Reworking a Four-Helix Minibinder Against Oligella urethralis Thermonuclease

The target is thermonuclease from the bacterium Oligella urethralis, a member of a family of enzymes that cut nucleic acids; the sequence used here may cover one domain of it. The binder is a minibinder of 94 residues folded into four helices. Every structure and every outcome described below was computed by a model, and none was measured in a laboratory.

Target sequence: MKIKQVWVLAWALFFSLQVQAAEWIQGKVVGVSDGDTVTVLDAGKQRYRIRLDQIDAPESKQPFGTASKRALSDLIFNRQVKVQLHGKDRYKRYLGTIYVGDTNINLQMVRNGHAWAYQRYLRDKAYQAAEKQAQAERRGLWSQGNAVPPWEWRKPNK
Starting binder sequence: DFYLDFFQNQKRKFAQAKQRFASRLSPAQLQEAQQHLQRLQQLEQEYQQASPQEREELMQEMNEALYDVEDFFYDNLDDEEDLDQFMEMMEAAQ

The site on the target is mostly strand, with loops at its edges. Its greasy or aromatic residues include V30, L41, F77 and Y91. Around them sits a good deal of positive charge: K28, K45, R47, R49, K69, R90 and K92. N78 and T39 add polar groups, and G31 leaves a spot with no side chain. A binder therefore meets small hydrophobic patches fringed by basic residues. The starting binder had no confidently predicted placement on this surface, so its own contacts could not be described. It served as the first template, meaning the best design so far, to which each candidate was compared.

The first candidate carried N63L, in helix 3 of the binder. It was predicted to be a worse binder, and the template stayed as it was. The substitution exchanged a polar side chain for a greasy one of similar size. Neither version was placed with confidence, so the contacts do not explain the result.

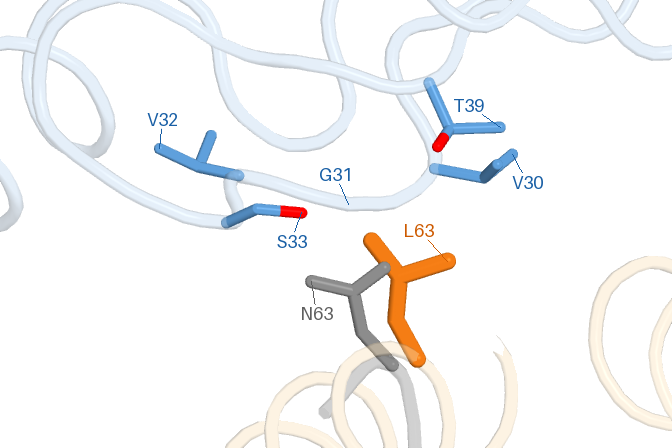
Close-up of N63L on the binder, old side chain gray and new one orange, near target residues V30, G31, V32, S33 and T39 in blue. Each close-up shows one of several predicted models, with close polar atoms joined by dashes; a bond that most other predictions lack is treated as absent in the text.

The next candidate combined M59Y in helix 3 with E91I in helix 4. Within the binder, the pair was predicted to decrease affinity for the target, and it was not carried forward. M59Y brought in a bulkier aromatic ring, while E91I removed a negative charge. With no dependable pose before or after, the effect cannot be traced to a contact or divided between the two.

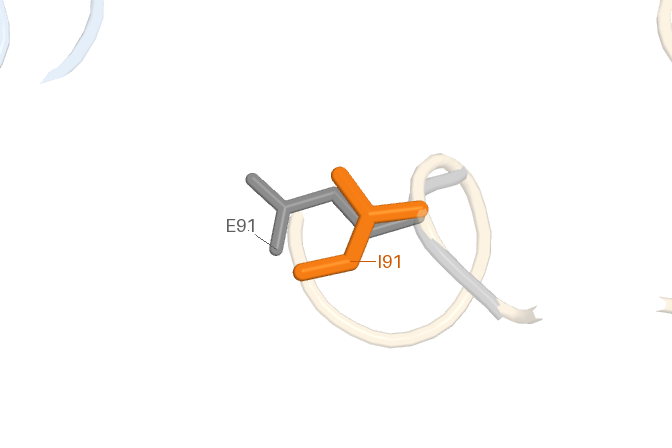
Close-up of E91I on the binder, with no target residue near enough to be drawn.

E70P then replaced a glutamate in helix 3. The binder with this substitution was expected to bind the target less avidly than the template, which was kept. No reliable contacts were available to account for that. A plausible reason is that proline fits poorly inside a helix, and the change also removed a negative charge.

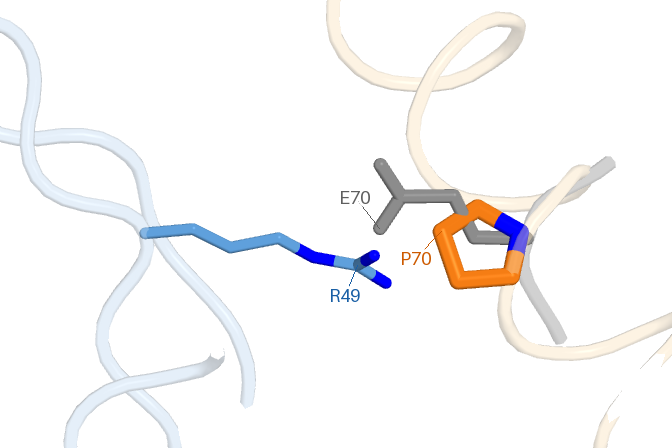
Close-up of E70P on the binder, with target residue R49 drawn.

The binder was next changed by D5A and F6R together, both in helix 1. What followed for predicted binding was impairment, and the template did not change. One substitution removed a negative charge and the other added a positive one. Against so basic a site, that shift may have been unfavorable, though the interface remained unresolved and the two effects cannot be separated.

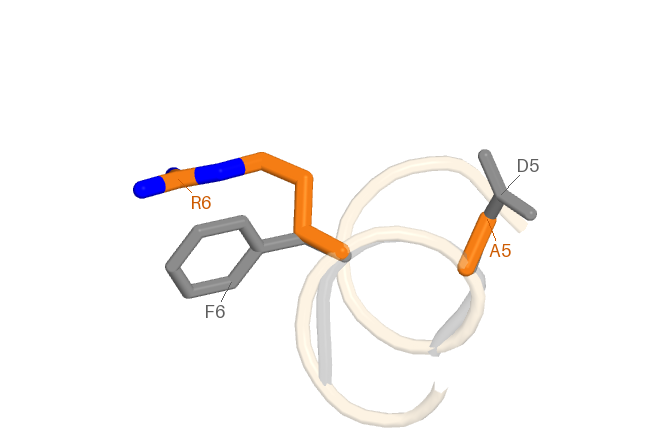
Close-up of F6R and D5A on the binder, with no target residue near enough to be drawn.

Y3H in helix 1 and E91N in helix 4 came as another pair. This variant was predicted to engage the target about as strongly as the template did, so it was not adopted. Here contacts did appear: H3 packed against V30 and N78 and hydrogen-bonded to N78, while N91 hydrogen-bonded to R47 and its backbone bonded to Q46 and R47. The template offered no trustworthy contacts for comparison, so why these brought no predicted gain is unclear.

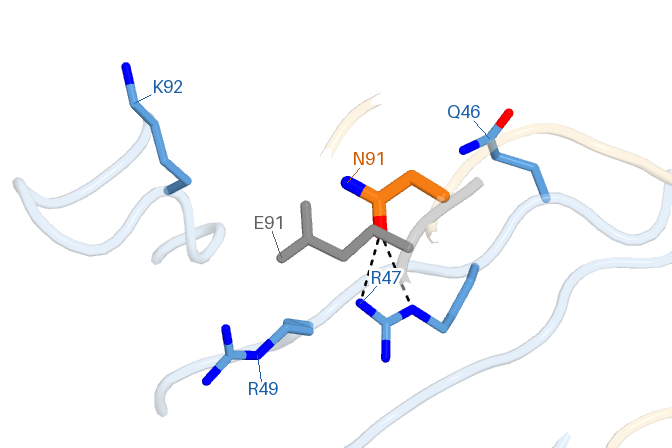
Close-up of E91N on the binder, with target residues Q46, R47, R49 and K92 drawn.

The following candidate paired D5T in helix 1 with Y67F in helix 3. Predicted binding deteriorated, and the template was retained. Both substitutions trimmed polar character: D5T gave up a charge, and Y67F gave up a hydroxyl. Neither residue had a confident pose in either design, so the cause stays open.

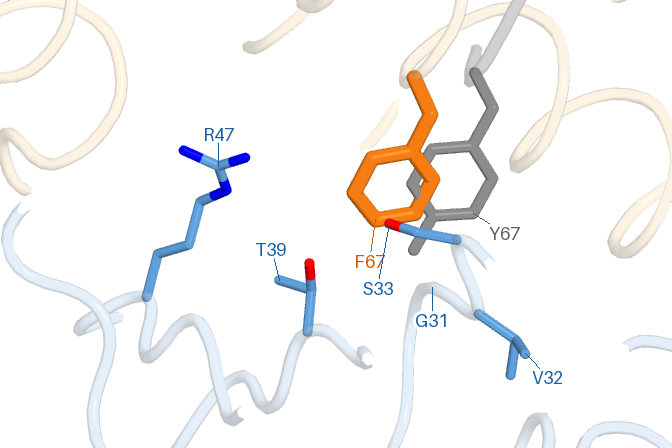
Close-up of Y67F on the binder, with target residues G31, V32, S33, T39 and R47 drawn.

Position 63 came up again, this time as N63T. The prediction was a far better binder, and this candidate became the new template. The side chain of T63 hydrogen-bonded to the backbone of V30 and packed on V30, G31 and T39, where the asparagine had shown no dependable contact. Threonine is compact and has both a hydroxyl and a methyl group, which probably suits a spot that offers backbone polarity beside small side chains. The greasy leucine tried earlier lacked the polar half of that combination.

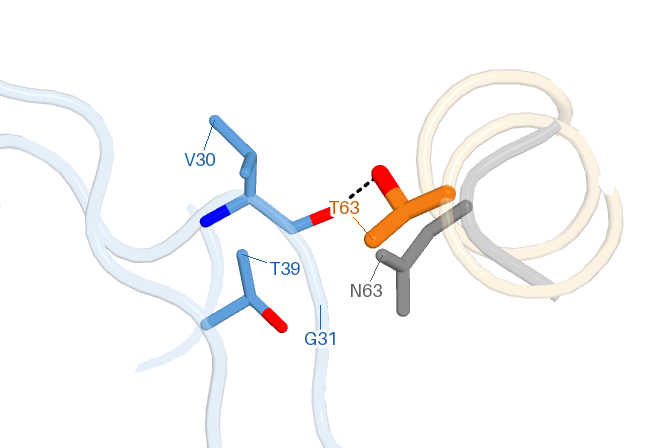
Close-up of N63T on the binder, with target residues V30, G31 and T39 drawn.

With T63 in place, Y3F was tried in helix 1. The substitution was predicted to decrease the binder's affinity for the target, and Y3 was kept. Both the tyrosine and the phenylalanine packed on V30, so that contact does not explain the drop. Elsewhere, the binder's D5 lost its salt bridge with the target's K45, and this missing charge pair may have contributed.

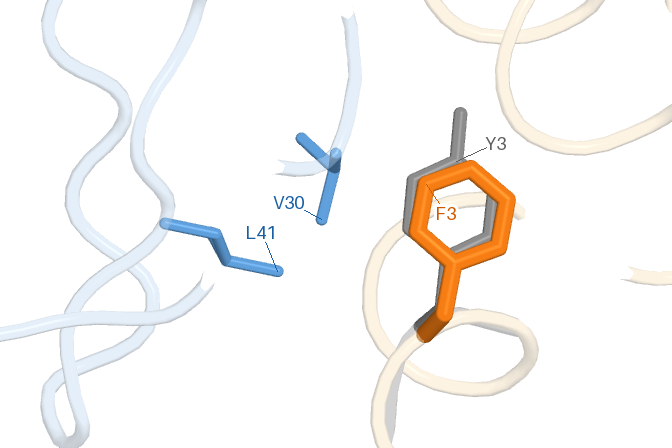
Close-up of Y3F on the binder, with target residues V30 and L41 drawn.

M59L, in helix 3, was the next substitution. The resulting binder was expected to bind the target much less avidly than the template, which therefore kept its methionine. M59 had packed on V30, F77 and N78; with L59, no confident placement remained. Leucine is also hydrophobic, so greasiness alone does not seem to be enough. The longer, more flexible methionine may simply fill this patch better.

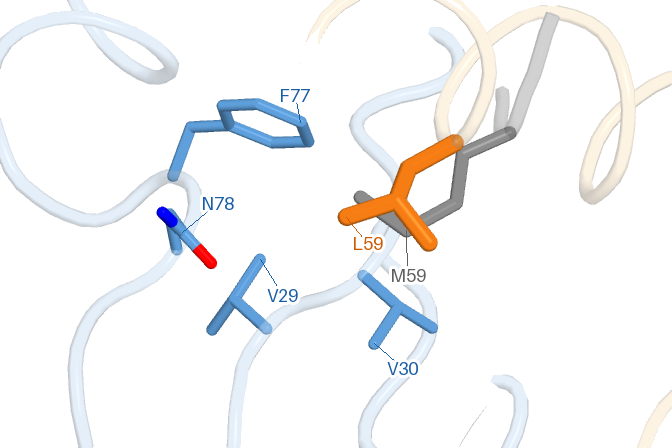
Close-up of M59L on the binder, with target residues V29, V30, F77 and N78 drawn.

The binder was then changed by E56I and L66D, both in helix 3. What followed for predicted binding was enhancement, and both substitutions entered the template. E56 had packed on F77 and N78 and hydrogen-bonded to N78; I56 kept the packing without the bond. L66 had made only slight contact with R47, whereas D66 formed a salt bridge with it. Nearby, M59 also packed on K28, and Y67 exchanged a hydrogen bond to T39 for one to R47. A negative charge facing an arginine is a likely source of help, but the pair was never split, so neither substitution can take the credit.

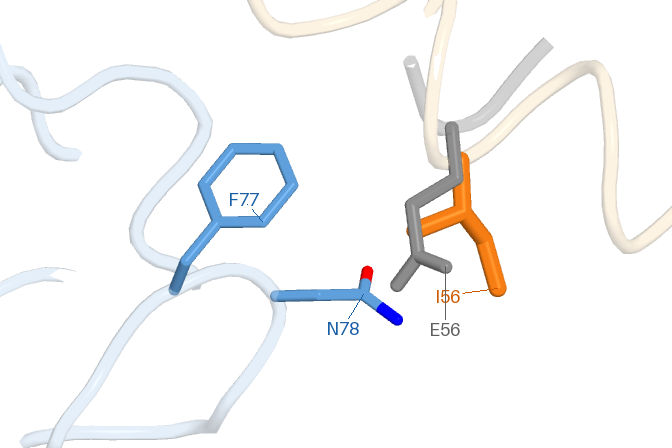
Close-up of E56I on the binder, with target residues F77 and N78 drawn.

T63Q in helix 3 and E91Q in helix 4 arrived together. This variant was predicted to engage the target far more weakly than the template did, and neither substitution was kept. T63 had held its hydrogen bond to the V30 backbone and its packing on V30, G31 and T39, and E91 had packed on K92. Afterward neither position had a confident contact. Glutamine is polar but longer than threonine, so it may not fit the same small spot; the lost charge at 91 could also have mattered.

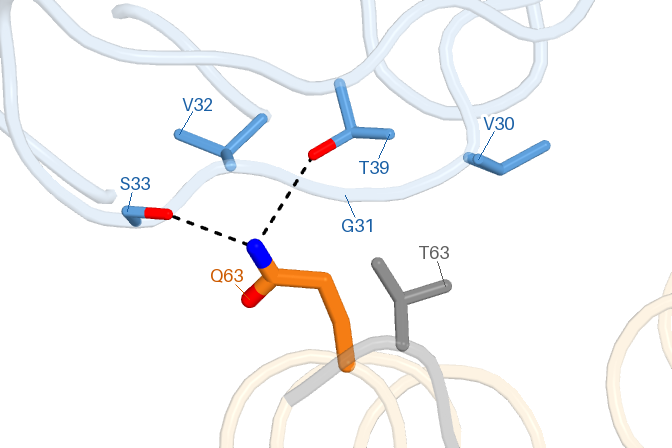
Close-up of T63Q on the binder, with target residues V30, G31, V32, S33 and T39 drawn.

Y67F returned, now by itself. Predicted binding deteriorated, and Y67 stayed in the template. Both side chains packed on T39, R47 and R49, but the tyrosine's hydrogen bond to R47 was gone. Since the ring and its packing were retained, the missing hydroxyl is the likeliest reason for the loss.

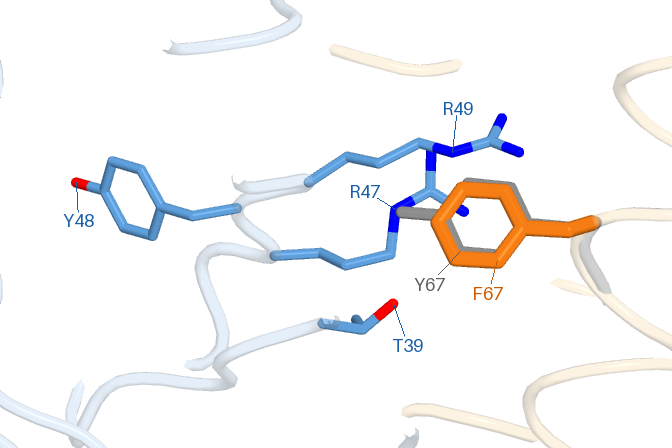
Close-up of Y67F on the binder, with target residues T39, R47, Y48 and R49 drawn.

The next candidate joined F6V in helix 1 to Y74I in helix 3. It was predicted to be a better binder, and both substitutions were carried forward. F6 had packed on L41 and R47; the smaller V6 touched those two and K45 as well. At position 74, isoleucine kept the tyrosine's packing on Y91. The salt bridge between the binder's E70 and the target's R47 disappeared, evidently without cancelling the predicted gain. Compact, branched side chains may suit these two places, but the pair was not tested separately.

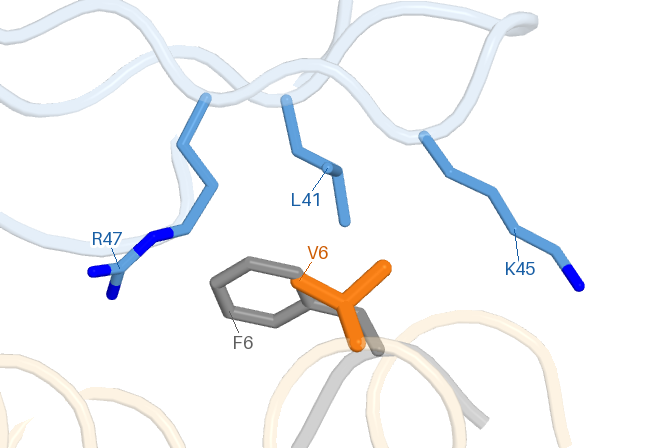
Close-up of F6V on the binder, with target residues L41, K45 and R47 drawn.

Q10V in helix 1 was then combined with I74L in helix 3. Within the binder, this pair was predicted to decrease affinity for the target greatly, and the template was left alone. Q10 had packed on R47, but V10 only grazed it; I74 had packed on Y91, but L74 kept no steady contact. E70 regained its salt bridge with R47, while D66 lost its own with R47 and E80 lost one with R90. The weaker packing and lost charge pairs together fit the large drop, though the share of each substitution is unknown.

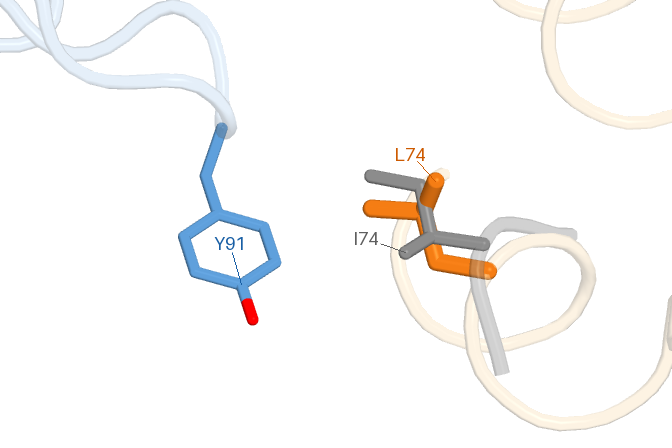
Close-up of I74L on the binder, with target residue Y91 drawn.

M59F in helix 3 and M90I in helix 4 made up the following candidate. The binder was expected to bind the target about as avidly as the template, so the substitutions were not adopted. M59 had packed on K28, V30, F77 and N78, whereas F59 packed on V30 and L41. Position 90 had no steady contact either way. Y3 moved its packing from V30 to L41 and hydrogen-bonded to K28, while T63 lost its contacts with V30. These gains and losses may have roughly offset each other.

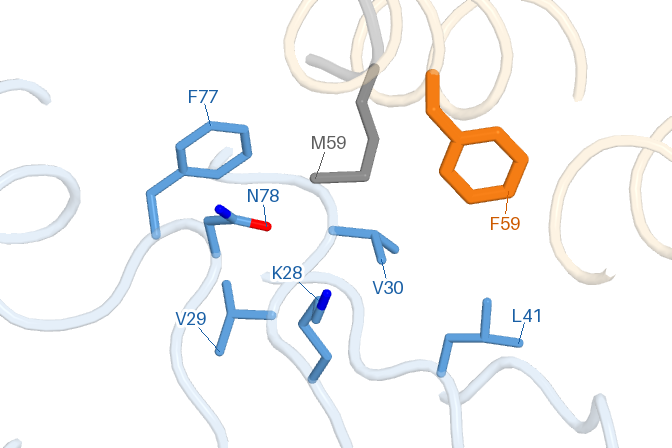
Close-up of M59F on the binder, with target residues K28, V29, V30, L41, F77 and N78 drawn.

Y67N was tried alone in helix 3. What followed for predicted binding was enhancement, and the substitution joined the template. Y67 had packed on T39, R47 and R49 and hydrogen-bonded to R47. N67 hydrogen-bonded to both T39 and R47 and still packed on R49. Salt bridges also appeared from the binder's E70 to R49 and from E91 to K92. The smaller amide probably serves this polar spot well, in keeping with the losses predicted when phenylalanine removed the hydroxyl.

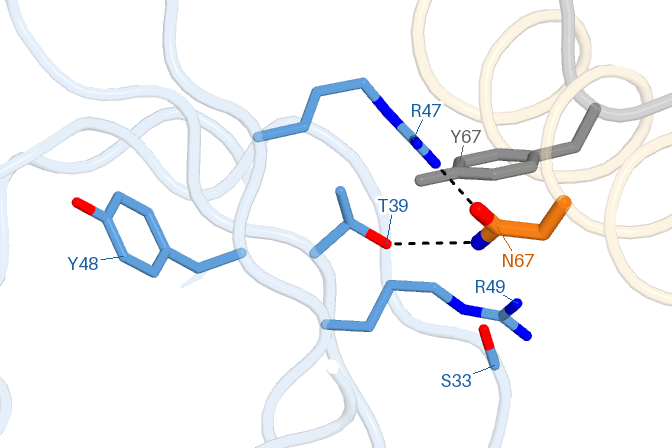
Close-up of Y67N on the binder, with target residues S33, T39, R47, Y48 and R49 drawn.

That candidate was the overall best. It differs from the starting binder by F6V, E56I, N63T, L66D, Y67N and Y74I, and it was predicted to bind far better than the start, with a confidently modelled interface.

Final binder sequence: DFYLDVFQNQKRKFAQAKQRFASRLSPAQLQEAQQHLQRLQQLEQEYQQASPQERIELMQEMTEADNDVEDFFIDNLDDEEDLDQFMEMMEAAQ

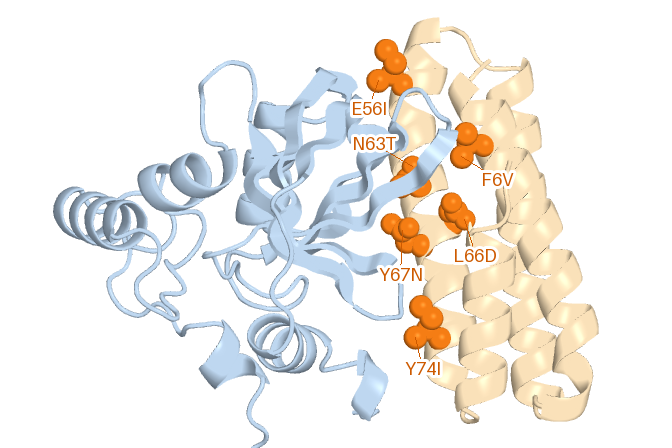
The whole final complex, with the target in pale blue, the binder in pale orange and the side chains that differ from the start as orange spheres.

Taken together, the predictions favor a binder that sets small hydrophobic contacts among well-placed acids. The clearest position is 63, where a compact side chain with a hydroxyl, threonine, reaches the V30 backbone; leucine did not help there, and glutamine fared badly in a pair. Position 59 favors methionine against V30 and F77. Leucine was strongly disfavored, and phenylalanine was merely tolerated alongside another change. Position 67 wants a polar group near T39 and R47: asparagine was favored over tyrosine, and tyrosine over phenylalanine.

Other lessons are less certain because substitutions came in pairs. Valine at 6, near L41, and isoleucine at 56 and 74, near F77 and Y91, all belong to favored combinations. So does aspartate at 66, which faces R47. In the final model, E64 pairs with K69, E70 and D71 with R49, E80 and D84 with R90, and E91 with K92. The predictions thus favor keeping acids opposite the target's basic residues, and avoiding the loss of those charges, proline at 70, and swaps that keep a side chain greasy but change its shape. Whether any of these designs truly binds remains to be tested.